A Study in Substitutions: One Minibinder Against an AAA Family ATPase

The target is an AAA family ATPase, or possibly one domain of it; such proteins use the energy of ATP to do mechanical work on other molecules.

Target sequence: MVTVTPKFSLTECAEATQLDEGLLHDWVTAIERKRQAVLYGPPGTGKTFLARHLAQHLIGGGSGFVDIVQFHPAYTYEDFIQGIRPKRVEGGLDYPSVPGRFLEFCQKAQLCGEHRCVLIIDEINRANLSQVFGELMYLLEYRDEKVYLAGGEPFSIPKNVYIIGTMNTADRSIALVDHALRRRFAFLYLAPNYEGLRKYHQSTAYPADNLIRLLTQINDKIGDPHYQIGTSFFLRQQLRSEIKSIWQLEIEPYLEEFFFDQSDKLKTLRWDAVEGQLRS

Starting binder, a 93-residue minibinder: MSIKEKSKILADKLIEALEGINNLSDEEFEERKKYIKEKFPEVLDVKKDDKQVFIKYKIDDDEGLISATYEGKNIVEVRASSKEAYFKVKLKN

The target site mixes greasy, aromatic and charged residues. Y77, Y138, Y142 and Y148 offer aromatic surface, with M137 beside them in sequence with Y138. Acidic residues (E78, E135, E141, E145, D178) are spread through the site, while R183 and R184 supply positive charge. The starting binder meets this site mostly with its strands and the loops between them. Nothing here was tested at the bench: every structure and every effect on binding is a computed prediction. Each mutant below is built on the best design so far.

What does K51N do to binding?
Result: It is predicted to weaken binding, so the starting design remains the best design so far. K51 sits in a loop of the binder and makes only slight contact with target residues S130 and D178. N51 gains a hydrogen bond to S130, but elsewhere the binder's Q52 loses its hydrogen bond to the backbone of S130, and K88 loses its salt bridge with E78. One new bond probably does not repay those two losses.

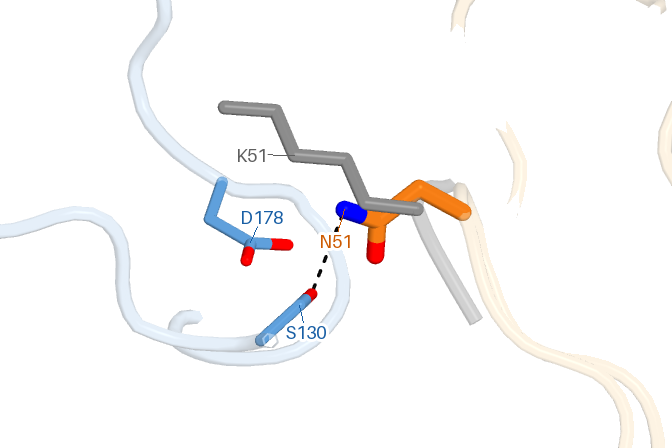
K51N in close-up, with the old side chain gray, the new one orange, and target residues S130 and D178 blue. In every panel, a dashed line is a polar contact in that particular model; the text counts only contacts that most of the models share.

Characterise the effect of Q52D on binding to the target.
Result: Unfavourable: binding is predicted to suffer, and the substitution is dropped. On strand 2, Q52 hydrogen-bonds to the backbone of S130 and G134 and lies against S130 and M137. D52 keeps none of this and has only faint contact with A180 and R184. The likely cost is the loss of a neutral side chain that fits this polar spot; the new negative charge finds no salt bridge in return.

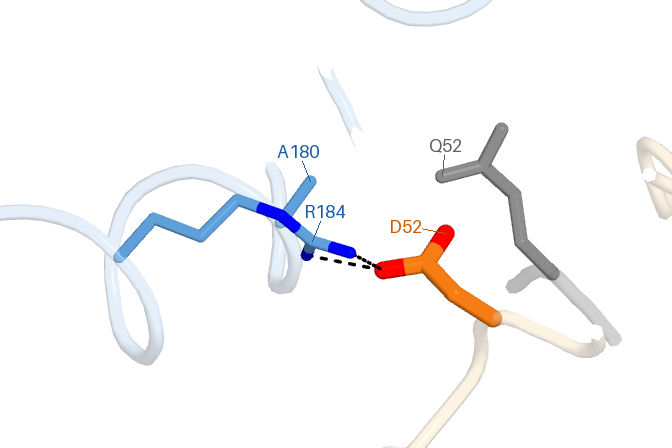
Q52D in close-up, the old binder laid onto the new pose, with target residues A180 and R184.

With S81L, is binding to the target tightened or loosened?
Result: Tightened, by the prediction, and L81 is carried forward. S81, on strand 4, has only marginal contact with E135 and Y148. L81 packs against E135, presumably because a larger side chain covers more of the target. The change has costs: Q52 no longer packs on M137, and Y86 loses its hydrogen bond to Y77.

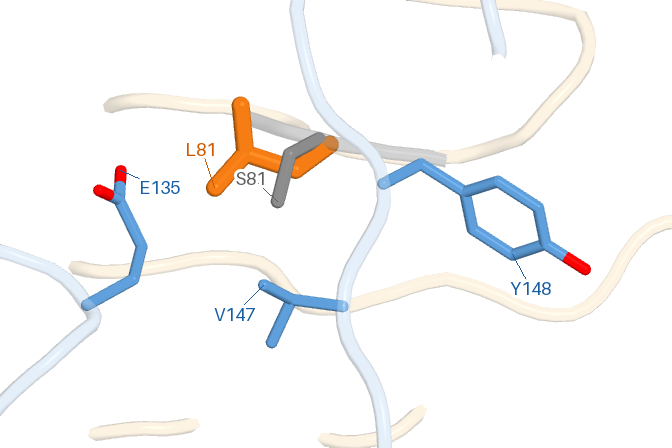
S81L in close-up, with target residues E135, V147 and Y148.

Does K83E make this binder a better binder?
Result: No, a much worse one, according to the prediction; K83 stays. This loop residue rests against the target's Y148, and E83 does the same. The substitution reverses the charge, yet the listed contacts do not change, so they leave the large drop unexplained.

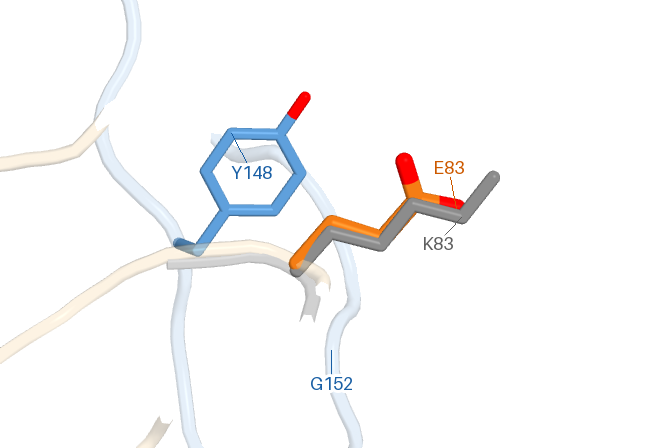
K83E in close-up, with target residues Y148 and G152.

Would ordering K83R give me a better binder than I have now?
Result: No, a far worse binder is expected, and K83 stays again. R83 keeps the positive charge and still packs on Y148, while the binder's S67 even gains a hydrogen bond to E135. The contacts offer no reason for the fall. Since this mutant keeps the charge, charge alone cannot account for what happens at position 83.

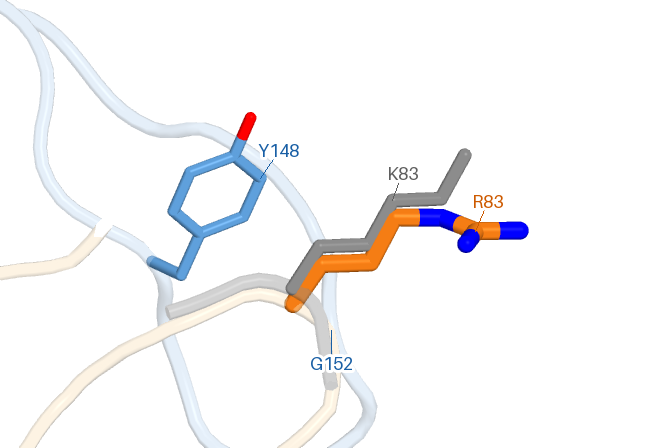
K83R in close-up, with target residues Y148 and G152.

What does L65I do to binding?
Result: It is predicted to weaken binding badly, and L65 is retained. On strand 3, both L65 and I65 pack on Y138. The two side chains are equally greasy and equal in size, differing only in where they branch, so shape may matter here. The losses appear elsewhere: Q52 gives up its hydrogen bond to the backbone of G134, and Y86 no longer packs on L149.

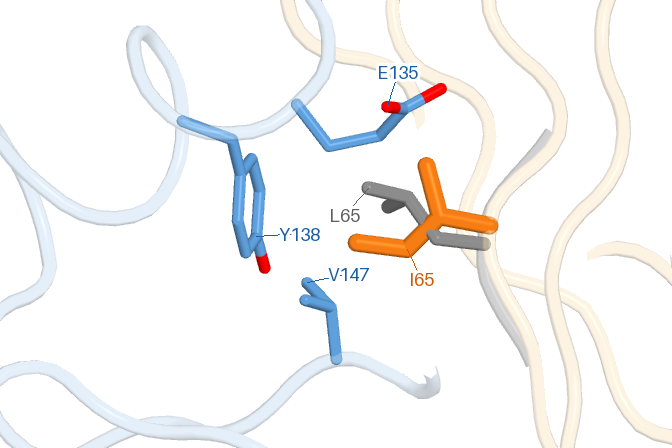
L65I in close-up, with target residues E135, Y138 and V147.

Characterise the effect of F54V + Y86F on binding to the target.
Result: Unfavourable: binding is predicted to suffer heavily, and neither substitution is kept. F54, on strand 2, packs on M137 and Y138; Y86, on strand 5, packs on L149 and A150. The modelling gives no trustworthy pose for the mutant, so its contacts cannot be read. V54 is smaller and not aromatic, and F86 lacks tyrosine's hydroxyl; either loss could hurt, and this pair cannot separate them.

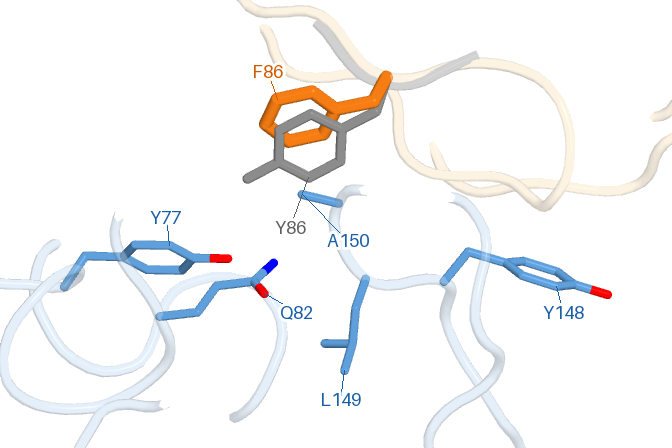
Y86F in close-up, the variant laid onto the earlier design's pose, with target residues Y77, Q82, Y148, L149 and A150.

With S67Y, is binding to the target tightened or loosened?
Result: Tightened, the prediction says, and Y67 joins L81 in the best design so far. S67, on strand 3, has no lasting contact with the target. Y67 packs on G134 and E135 and hydrogen-bonds to E135, both to its side chain and to its backbone. A large aromatic side chain with a polar hydroxyl probably suits this spot because it can do both jobs. Q52 also regains its packing on M137, and L81 now reaches V147.

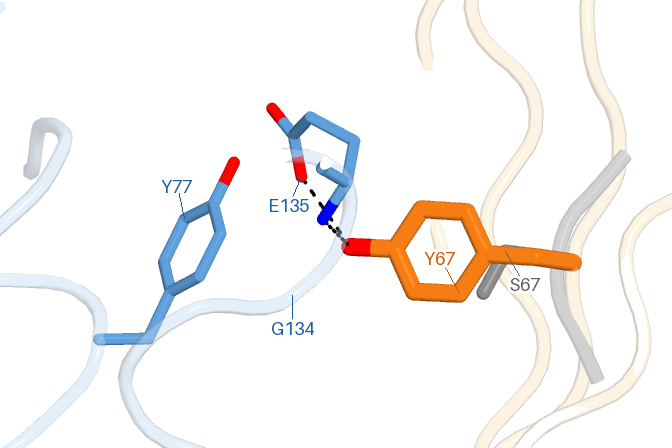
S67Y in close-up, with target residues Y77, G134 and E135.

Does L65K make this binder a better binder?
Result: No, a far worse one by prediction, and L65 remains. L65 packs on the target's Y138. With K65 the model settles on no reliable pose, so there are no new contacts to judge. A plausible reason is that a charged side chain is a poor substitute for a greasy one against an aromatic ring.

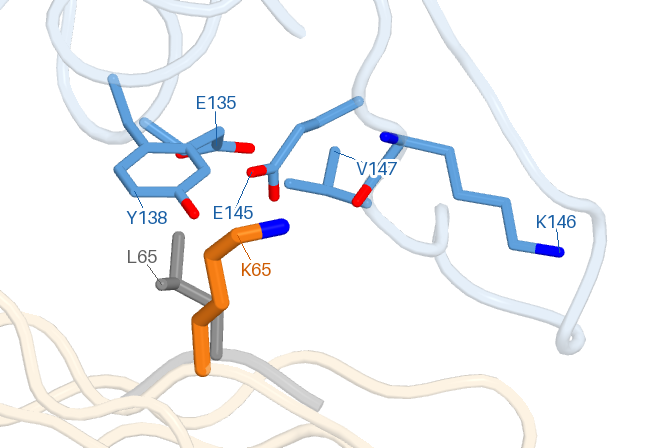
L65K in close-up, the variant laid onto the earlier design's pose, with target residues E135, Y138, E145, K146 and V147.

Would ordering F54Y give me a better binder than I have now?
Result: No, a worse binder is expected, so F54 stays. Y54 still packs on Y138 and gains a hydrogen bond to R184, but it loses F54's packing on M137. Nearby, Q52 stops packing on both S130 and M137. The added hydroxyl seems to buy one polar contact at the price of several packing ones.

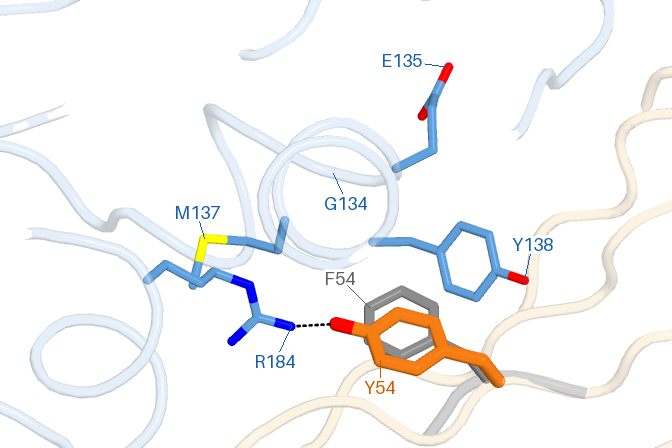
F54Y in close-up, with target residues G134, E135, M137, Y138 and R184.

What does Q52N + L81Y do to binding?
Result: It is predicted to weaken binding severely, and both positions keep their earlier residues. Q52 hydrogen-bonds to the backbone of S130 and G134 and packs on S130 and M137; L81 packs on E135 and V147. The mutant has no dependable pose to compare. N52 is shorter than glutamine and may not reach as far, while Y81 is bulkier and more polar than leucine, but the blame cannot be divided between them.

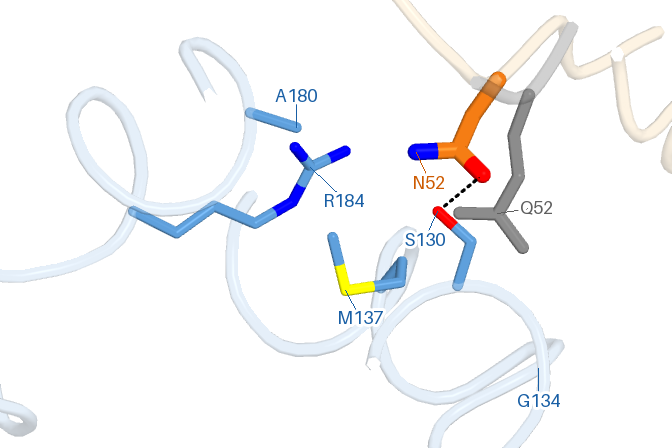
Q52N in close-up, with target residues S130, G134, M137, A180 and R184.

Characterise the effect of D49N on binding to the target.
Result: Unfavourable: binding is predicted to suffer greatly, and D49 is kept. In its loop, D49 forms salt bridges with R183 and R184 and packs on A180, despite lying near the like-charged E141. N49 keeps only the A180 contact. Removing the negative charge removes both salt bridges, the likeliest reason for the drop; a new hydrogen bond from the backbone of K51 to D178 does not make up for it.

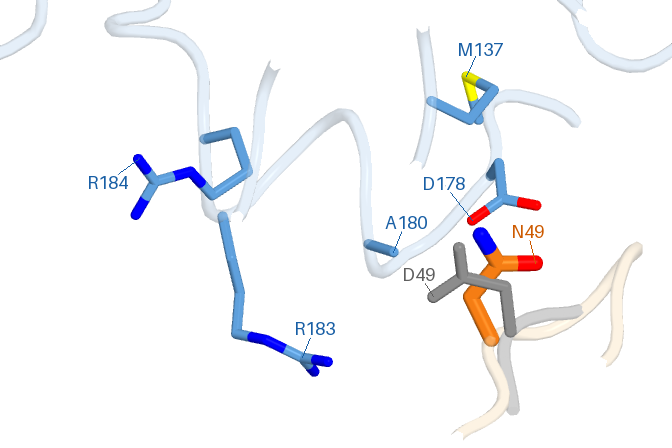
D49N in close-up, with target residues M137, D178, A180, R183 and R184.

With L81F, is binding to the target tightened or loosened?
Result: Loosened, and by a wide margin, in the prediction; L81 stays. L81 packs on E135 and V147, whereas the mutant yields no pose firm enough to interpret. F81 is also greasy, so greasiness alone is not enough here; the bulkier ring may simply fit poorly.

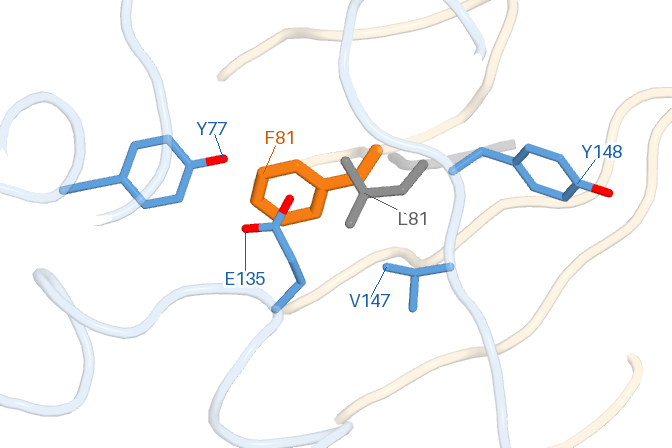
L81F in close-up, with target residues Y77, E135, V147 and Y148.

Does F54H + Y86A make this binder a better binder?
Result: No, a much worse one is predicted, and both substitutions are discarded. H54 keeps the packing on Y138 but loses M137. A86 has only a trace of contact with A150, where Y86 hydrogen-bonds to Q82 and packs on L149 and A150. Packing by K47 on Y142, D49 on A180 and Q52 on S130 goes as well. Less greasy surface at 54 and a much smaller side chain at 86 both look harmful, but their shares cannot be told apart.

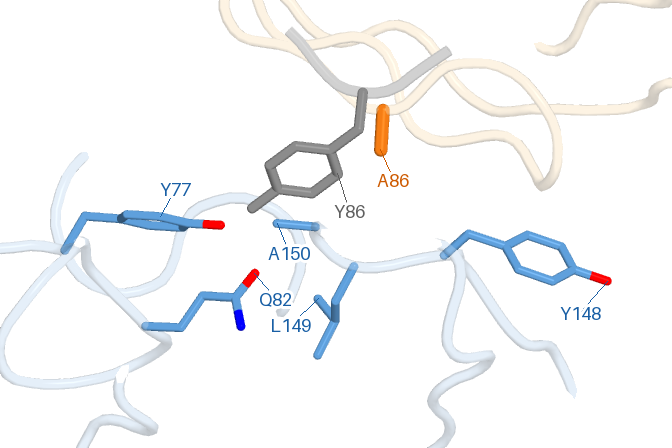
Y86A in close-up, with target residues Y77, Q82, Y148, L149 and A150.

Would ordering I66F + K88E give me a better binder than I have now?
Result: Yes, a better binder is expected, and both substitutions are carried forward. The contacts do not explain why. On strand 3, neither I66 nor F66 touches the target steadily. On strand 5, K88 forms a salt bridge with E78, while E88 places a like charge near it, which should be unfavourable on its own. Y86 also loses its packing on L149. The gain belongs to the pair, and nothing here shows which substitution supplies it.

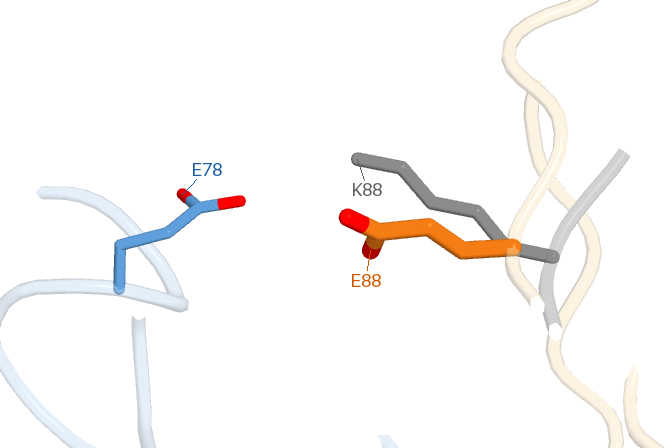
K88E in close-up, with target residue E78.

The best design overall is therefore this last mutant, which carries S81L, S67Y, I66F and K88E. It is predicted to bind far better than the starting design, and its modelled interface is a confident one.

Final binder: MSIKEKSKILADKLIEALEGINNLSDEEFEERKKYIKEKFPEVLDVKKDDKQVFIKYKIDDDEGLFYATYEGKNIVEVRALSKEAYFEVKLKN

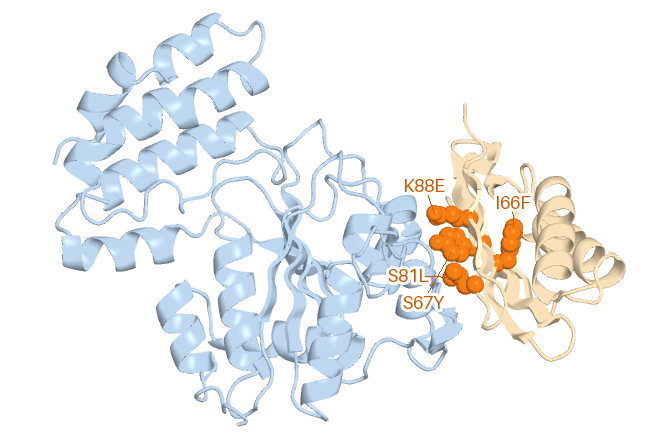
The whole final complex, with the target pale blue, the binder pale orange, and the side chains that differ from the start shown as orange spheres.

What does this target want from a binder? The predictions favor a greasy centre with well-placed polar contacts around it. Position 54 wants phenylalanine, packed on M137 and Y138: tyrosine alone does worse, and valine and histidine fail in mutants that also change Y86. Position 65 wants leucine against Y138; neither isoleucine nor lysine replaces it. Position 81 favors leucine beside E135, over both the smaller serine and the bulkier phenylalanine.

Among polar positions, 49 needs a negative charge for R183 and R184. Position 52 favors glutamine, which reaches the backbone of S130 and G134; aspartate is worse, and asparagine fails alongside L81Y. Position 67 rewards tyrosine, which both packs on and hydrogen-bonds to E135. Y86 is best left alone, though its replacements were only tried together with changes at F54. K83 is also best kept, for reasons the contacts do not reveal.

Avoid trading packing for a single new hydrogen bond, as in F54Y, and avoid removing a charge that forms salt bridges, as in D49N. Treat K88E with caution: it helps only in company with I66F, and it is no evidence that a negative charge near E78 is good in itself.